Variants of a 94-residue minibinder against an AhpD family core domain-containing protein

The target is an alkylhydroperoxidase AhpD family core domain-containing protein from Gammaproteobacteria; the sequence shown may be one domain of it.

Target sequence: MTARIAPNELFAHCPRISEHLIELGKTSNDNVPARLRHLVKLRVSQLNHCGFCQVMHASEARADGETQPRLDVLPAWREAPCFTTQEQAALAWAEAVTMIATQPDVSDAFAQAAEQFSNQALIELTTVILEINSWNRIAVSFNFTPEVE

Starting binder sequence: DDDDDDDDDSGKSLKPKNEDELRDAIKKFLLEQLAEVFPDFDDEELEEMYGDDLDSIVDKIVDVYKSGYSVAEIRFYLRMLGFTKANIREVFGI

Predicted starting complex, target first:
């Protein structure tokens, strides 16, 4: 493994960063279904080019009953009729929040998400997006190696 | 990846046999990882260096293991903490 900073070095020098990110993830469990969280985490990981996180979140999705054909077309979800209106709204919001630094006008994605989610659920969904973006940035910037089987 | 657990009761895949033994196994693993970063320190020196922070993190990992998270979610968090697939199988039985 050729990580720039290995996971055990991250832990040794800053043991609480993982603790805080795990706690952030706990706030998202009440109103965003687990299957939807898996899709969102995988899609954000694809956008951020995080191979380490993609392996893990695809595995989570499959363990919770997700199908390989849906995962295969997830990058093209806008054109795939197998995703529900609610899933499409969550994915659109996830992409908008993830790309905010280069595409700051999120109003259309927010309006789409507000049609499908209460404000509480949308806050929880946003928390899922923030958590995975943080993990993606750690794993990519420190070059954590994906373990593909 | 629903591997076998070590419990006598076959219906319990994520429950520890003995929480104190699980805590000891997690702490031993974490000290091994810290020793790779700080090879000149023994376990007692590492425990002193981290003080209560080491026990706090052991507590958090136990809480994740005993939570309502799925096995796959538990594995994700453990992998981000530096556990390999083999470590997770050895320490947690999953």
């Amino acid at each position: 493994m050729t990580a720039r900073i290995a996971p055990n070095e991250l832990f040794a020098h800053c043991p609480r960063i993982s603790e805080h990110l795990i706690e952030l993830g706990k706030t998202s469990n009440d109103n965003v279904p687990a299957r939807l969280r898996h899709l969102v985490k995988l899609r954000v990981s694809q956008l951020n080019h995080c191979g380490f996180c993609q392996v893990m979140h695809a595995s989570e999705a499959r363990a919770d009953g997700e199908t390989q054909p849906r995962l295969d077309v997830l990058p093209a979800w806008r054109e795939a009729p197998c995703f529900t209106t609610q899933e499409q709204a969550a994915l659109a919001w996830a992409e908008a929040v993830t790309m905010i630094a280069t595409q700051p006008d999120v109003s259309d994605a927010f309006a789409q998400a507000a049609e499908q989610f209460s404000n509480q659920a949308l806050i929880e969904l946003t928390t899922v997006i923030l958590e995975i973006n943080s993990w993606n940035r750690i794993a990519v910037s420190f070059n954590f190696t994906p373990e593909v089987e | 990846d629903d591997d076998d657990d070590d419990d006598d009761d076959s219906g319990k895949s994520l429950k520890p046999k003995n929480e104190d033994e699980l805590r000891d196994a997690i702490k031993k693993f974490l000290l091994e990882q810290l020793a790779e970063v700080f090879p000149d320190f023994d376990d007692e020196e590492l425990e002193e260096m981290y003080g209560d922070d080491l026990d706090s993190i052991v507590d958090k990992i136990v809480d994740v293991y005993k939570s309502g998270y799925s096995v796959a979610e538990i594995r994700f968090y453990l992998r981000m903490l530096g556990f390999t697939k083999a470590n997770i199988r050895e320490v947690f039985g999953i």

The structures are computed models, and each effect on binding is inferred by comparing a structure prediction model's interface scores between designs; nothing here is measured.

The first variant carries the substitution G82→E in the loop after binder helix 3. In the starting design, which serves as the first current lead, G82 makes only marginal contact with target P7. The predicted effect of G82→E on binding, judged against the current lead, is a large reduction, and the lead is unchanged. The model does not place E82 with any confidence, so its contacts cannot be read. A likely reason is that glutamate brings bulk and charge to a spot where glycine has no side chain at all.

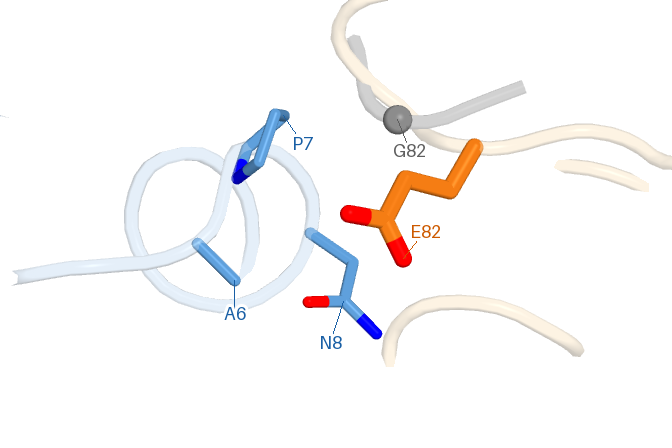
Close-up of G82→E near target residues A6, P7 and N8, with the old side chain in gray, the new one in orange and the target's residues in blue. Here and below, any dashes link polar atoms that lie close in one sampled model; the discussion ignores those that don't recur across predictions.

The next variant combines K60→N in helix 2 with F76→Y in helix 3. K60 lies along target E19 and E23 and forms a salt bridge with E23, though it also sits near the like-charged K26. F76 rests against target M56, H57 and W135. Carrying both substitutions, the binder is predicted to bind worse than the current lead, which stays in place. N60 has only slight contact with E19 and E23, while Y76 keeps all three of its neighbors. Elsewhere, binder Q33 loses its hydrogen bond to target N8. The shorter reach of asparagine may contribute, but the two substitutions are not separated.

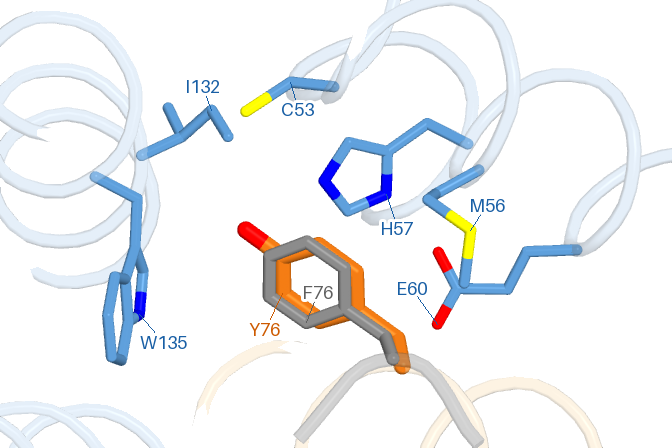
Close-up of F76→Y, with target residues C53, M56, H57, E60, I132 and W135.

F76→Y appears again in the following variant, now paired with L34→I in helix 1. L34 sits against target F11 and A12, and F76 has the contacts already described. Together, L34→I and F76→Y are predicted to make binding weaker, and neither is kept. I34 touches the same two residues as leucine did. Y76 stays against M56 and H57 and now hydrogen-bonds to W135, but nearby Y77 no longer lies against W135, nor M80 against F144. The tyrosine hydroxyl may be a poor match for a largely nonpolar site, though both variants that carry it also carry a second change.

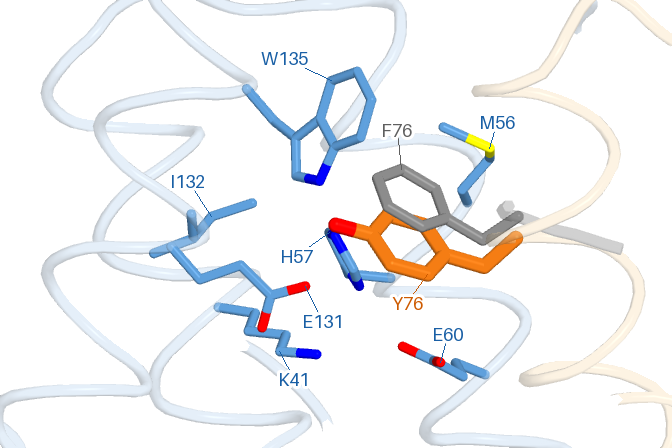
Close-up of F76→Y, with target residues K41, M56, H57, E60, E131, I132 and W135.

L81→P is a single substitution in helix 3, where L81 makes slight contact with target P7 and S18. It seems that L81→P, when placed in the current lead, is highly unfavorable to predicted binding, and leucine is retained. The model gives no trustworthy position for P81. Proline is poorly suited to the interior of a helix, so the damage probably comes through the binder's own fold.

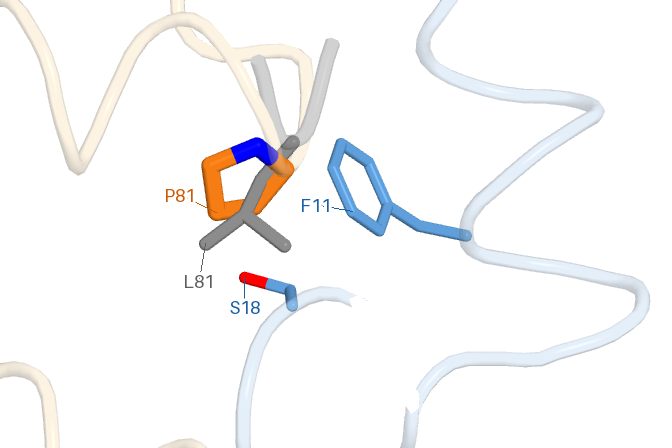
Close-up of L81→P, with target residues F11 and S18.

Two helix 2 positions change together in the next variant, D53→F and K60→R. D53 forms a salt bridge with target R16, and K60 pairs with E23 as before. The predicted effect of this pair on binding, judged against the current lead, is a reduction, and the lead stands. F53 lies against P15 and R16, while R60 keeps the salt bridge with E23 and the proximity to K26 but loses its contact with E19. Phenylalanine cannot replace the charge pairing with R16, which may account for part of the loss.

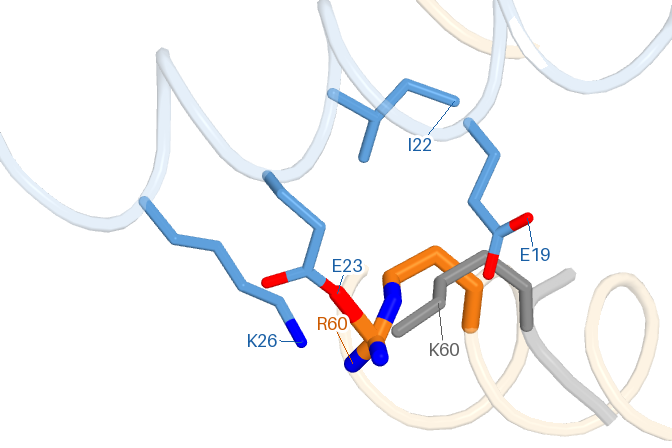
Close-up of K60→R, with target residues E19, I22, E23 and K26.

L31→I alters helix 1 at a residue with no steady contact to the target. Carrying L31→I, the binder is predicted to bind better than the current lead, and this variant becomes the new lead. I31 still does not touch the target. Around it, D53 now lies against P15 and near the like-charged E19, I57 reaches S18, and Y69 loses its contact with K26. These mixed shifts do not explain the gain; a subtle change in the binder's own packing is possible.

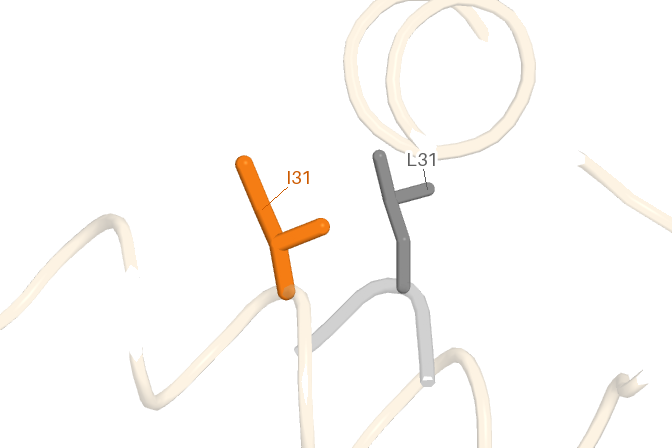
Close-up of L31→I, where no target residue is close enough to be drawn.

M80→Y is made alone in helix 3, where M80 sits among target F52, W135 and F144. The substitution is predicted to make binding weaker, and methionine stays. Y80 keeps those contacts, adds C53, I138 and A139, and hydrogen-bonds to the backbone of W135. Binder K85 exchanges its salt bridge with E147 for a backbone hydrogen bond to the same residue. The contact list alone does not explain the drop; a rigid ring may simply fit less well here than a flexible methionine.

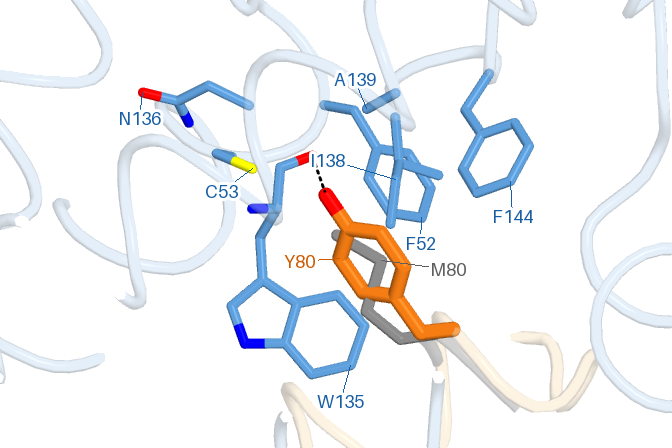
Close-up of M80→Y, with target residues F52, C53, W135, N136, I138, A139 and F144.

G11→S, in the N-terminal loop, is joined by I57→K in helix 2. G11 has no steady contact with the target, whereas I57 lies against F11, S18, E19 and I22. It seems that the two substitutions, when placed in the current lead, are unfavorable to predicted binding, and the lead is kept. S11 also makes no steady contact. K57 touches only P15, and Y50 loses its contacts with P15 and A12, including a hydrogen bond to the A12 backbone. A charged lysine is a plausible mismatch for the nonpolar surroundings of I57.

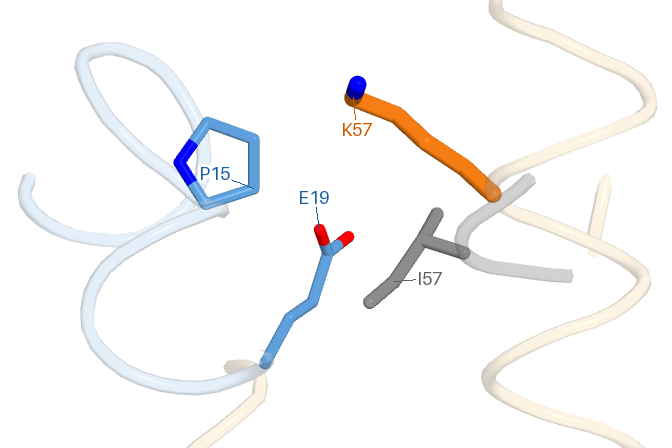
Close-up of I57→K, the old binder laid onto the new pose, with target residues P15 and E19.

The next variant has Y69→S in a loop and E73→Q in helix 3. Y69 hydrogen-bonds to the backbone of target G25 and lies against N29; E73 forms a salt bridge with R37 and also touches H38 and E60. The predicted effect of the pair on binding, judged against the current lead, is neutral, so neither change is carried forward. S69 has no steady contact, Q73 has only faint ones with R37, K41 and E60, and K85 loses its salt bridge with E147. So many losses without a penalty are not explained by the contacts.

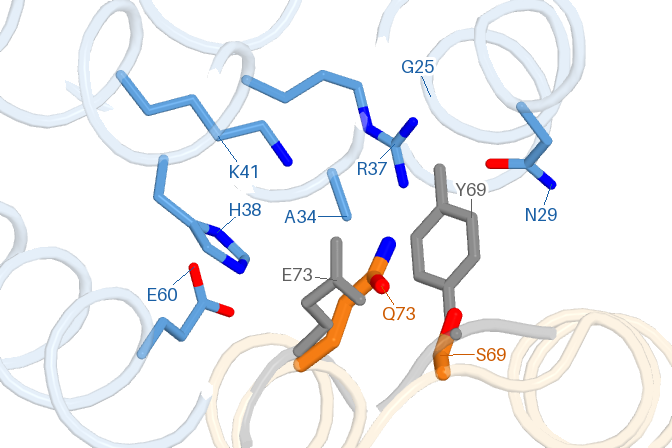
Close-up of E73→Q and Y69→S, with target residues G25, N29, A34, R37, H38, K41 and E60.

V37→N, in helix 1, comes with F38→Y in the loop that follows. V37 rests against target N8, E9 and A12, and F38 against H13. Carrying both, the binder is predicted to bind far worse than the current lead, which remains. N37 keeps E9 and A12 but loses N8; Y38 hydrogen-bonds to H13 and touches A12. Y50 also loses contact with A12 and P15, and F76 with C53. Both substitutions add polarity, which may suit this site poorly, but their shares cannot be told apart.

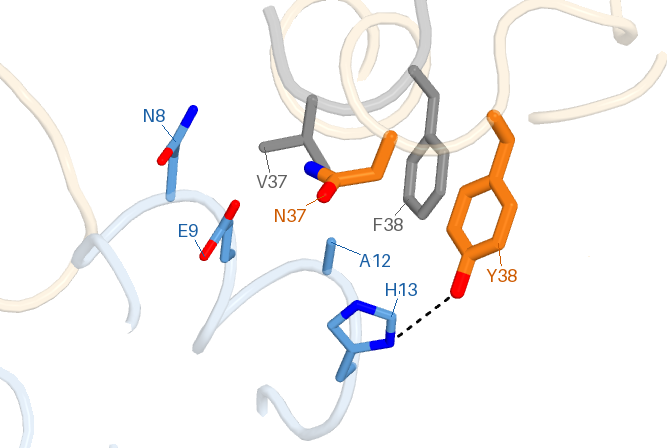
Close-up of V37→N and F38→Y, with target residues N8, E9, A12 and H13.

Position 80 changes again, this time M80→W, together with S67→D in helix 2. M80 still sits among F52, W135 and F144, and S67 only grazes N29. The pair is predicted to make binding weaker, and the lead does not change. W80 keeps its neighbors and adds I138 and A139, while D67 comes marginally near K26. I57 gives up S18 and E19 for P15. As with tyrosine, a bulky ring gains contacts without a predicted benefit, though S67→D may share the blame.

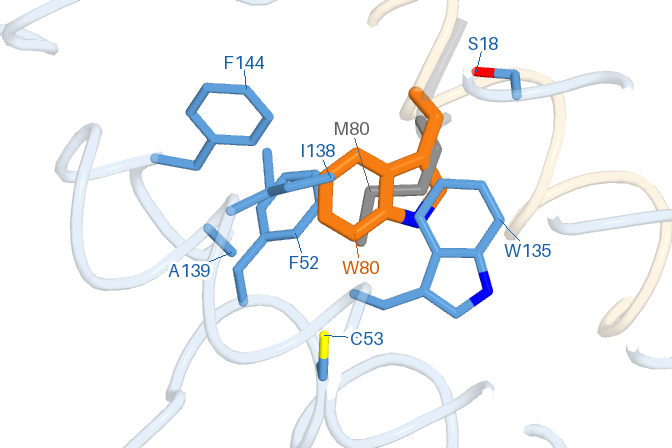
Close-up of M80→W, with target residues S18, F52, C53, W135, I138, A139 and F144.

Q33→P stands alone in helix 1, where Q33 hydrogen-bonds to target N8 and lies against it. It seems that Q33→P, when placed in the current lead, is unfavorable to predicted binding, and glutamine is kept. P33 still touches N8 and hydrogen-bonds to it through its backbone, but F38 loses H13, Y50 loses P15 and I57 loses S18. Proline's poor fit within a helix may underlie these scattered losses.

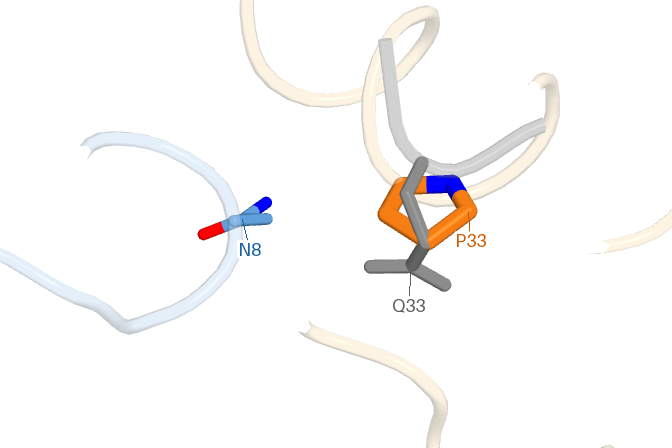
Close-up of Q33→P, with target residue N8.

I57→E and V64→E place two glutamates in helix 2. I57 has the contacts with F11, S18, E19 and I22 noted above, and V64 lies against K26. The predicted effect of the two on binding, judged against the current lead, is a large reduction, and both are dropped. E57 keeps only F11 and sits near the like-charged E19. E64, by contrast, gains a salt bridge with K26. That attraction evidently does not compensate, and the charge at position 57 is the likelier problem.

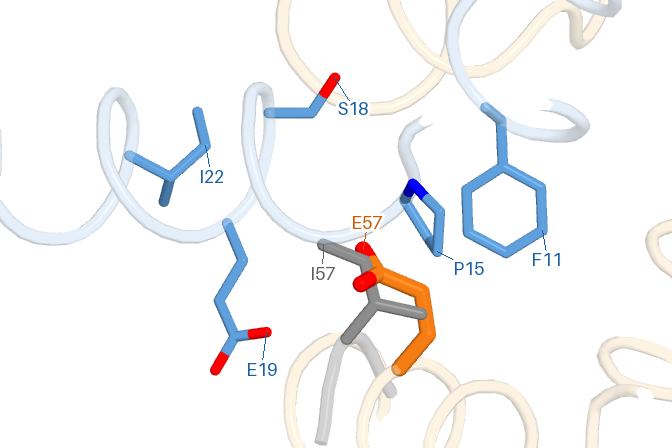
Close-up of I57→E, with target residues F11, P15, S18, E19 and I22.

K60→L in helix 2 is combined with R75→K in helix 3. K60 lies against target E19 and E23, and R75 makes faint contact with M56. Carrying both, the binder is predicted to bind better than the current lead, and it becomes the new lead. L60 touches E19, I22, E23 and K26, while K75 now rests against M56. S56 loses a hydrogen bond to E19, and I57 its contact with S18. Leucine can meet nonpolar I22 and removes a positive charge near K26, a plausible source of gain, although R75→K is not isolated.

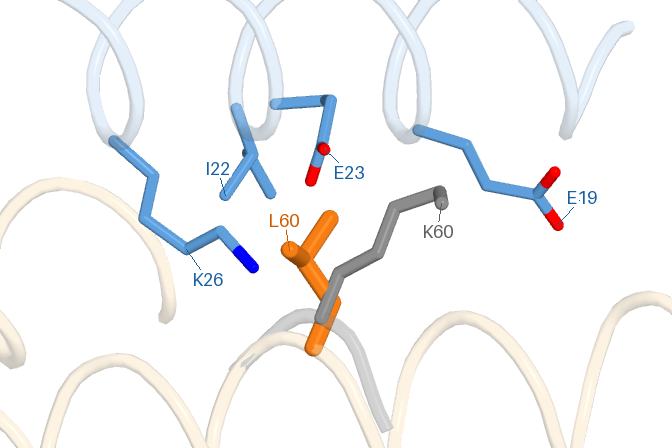
Close-up of K60→L, with target residues E19, I22, E23 and K26.

D53→K and I57→Y, both in helix 2, are tested on this new lead. D53 lies against P15 and E19 despite sharing E19's negative charge, and I57 sits against F11 and E19. Together they are predicted to make binding weaker, and the lead is retained. K53 has no steady contact, so the opposite charge does not secure E19; Y57 touches F11 and P15. L60 loses E23, and Y69 loses its hydrogen bonds to N29 and the G25 backbone. The lost contact at position 53 may matter, but the pair is not resolved.

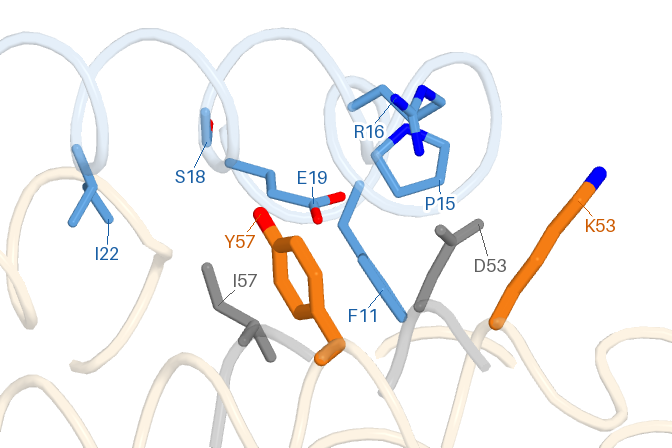
Close-up of I57→Y and D53→K, with target residues F11, P15, R16, S18, E19 and I22.

V64→M in helix 2 is paired with N87→Q in helix 4. V64 lies against K26, and N87 has no steady contact with the target. It seems that the two, when placed in the current lead, are favorable to predicted binding, and both are carried forward in a new lead. M64 keeps K26 and adds I22; Q87 remains without steady contact. S56 also gains E19, I57 gains S18 and Y77 gains E131. Methionine's longer nonpolar side chain probably helps it reach I22.

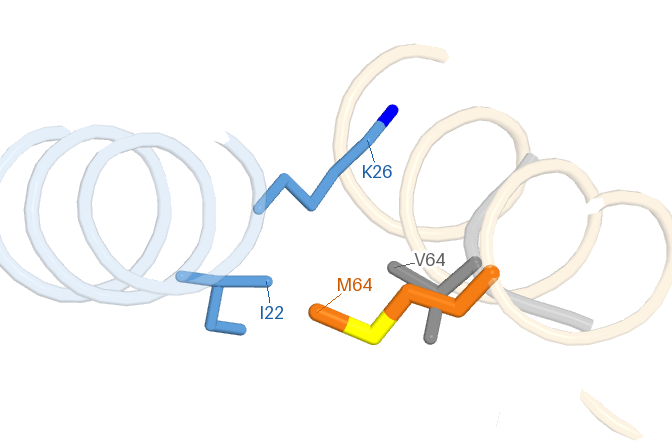
Close-up of V64→M, with target residues I22 and K26.

D8→E, in the N-terminal loop, is joined by Q33→N in helix 1. D8 has no steady contact, while Q33 hydrogen-bonds to N8 and lies against it. The predicted effect of the pair on binding, judged against the current lead, is neutral, and the lead stays as it is. E8 comes only faintly near A63. N33 hydrogen-bonds to N8 through its backbone but no longer lies against it, which may be why the shorter side chain brings no gain.

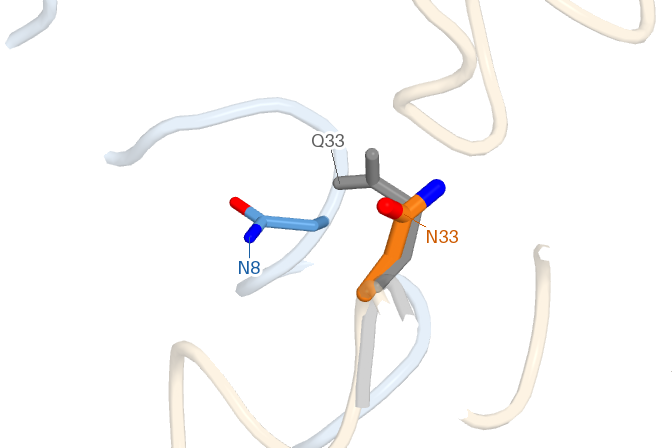
Close-up of Q33→N, with target residue N8.

The best design overall is therefore the lead carrying L31→I, K60→L, R75→K, V64→M and N87→Q, predicted to bind far better than the starting design.

Final binder sequence: DDDDDDDDDSGKSLKPKNEDELRDAIKKFLIEQLAEVFPDFDDEELEEMYGDDLDSIVDLIVDMYKSGYSVAEIKFYLRMLGFTKAQIREVFGI

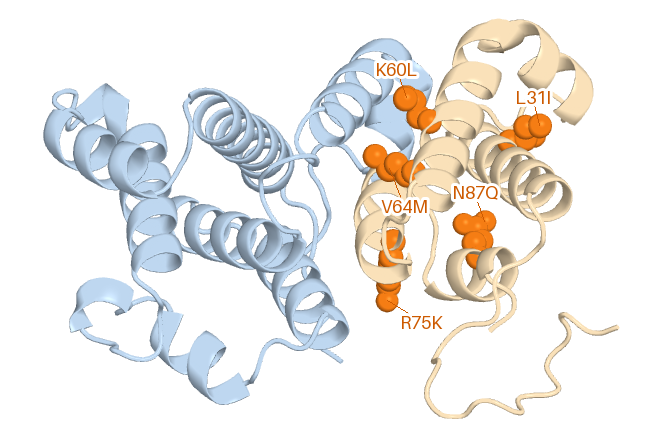
The whole final complex, with the target in pale blue, the binder in pale orange and the side chains that differ from the start shown as orange spheres.

The predictions favor a binder that presents a nonpolar face to this target. In helices 1 and 2, L30, L34, V37, I57, L60 and M64 meet a surface that includes F11, A12 and I22. Position 57 favors isoleucine: the variants with lysine, glutamate or tyrosine there all fare worse, each alongside another change. Position 60 appears to favor leucine over lysine, and position 64 methionine over valine, again with partners present. In helix 3, F76 and M80 fill the area around F52, M56, H57 and W135. Methionine is favored at 80, where tyrosine alone fares worse and tryptophan does so with a partner; phenylalanine is probably preferable to tyrosine at 76.

Polar and charged side chains have a place around this core. Q33 meets N8, D63 pairs with K26, E73 with R37, and R79 and K85 with E147. Not all of these contacts appear essential, since weakening E73 and K85 along with Y69 leaves predicted binding about the same. The predictions advise against proline at helix positions 33 and 81, glutamate at G82, and polar replacements at V37 and F38 together. They also caution that added contacts do not ensure a gain, as position 80 shows, and that a residue off the interface, such as I31, can still matter.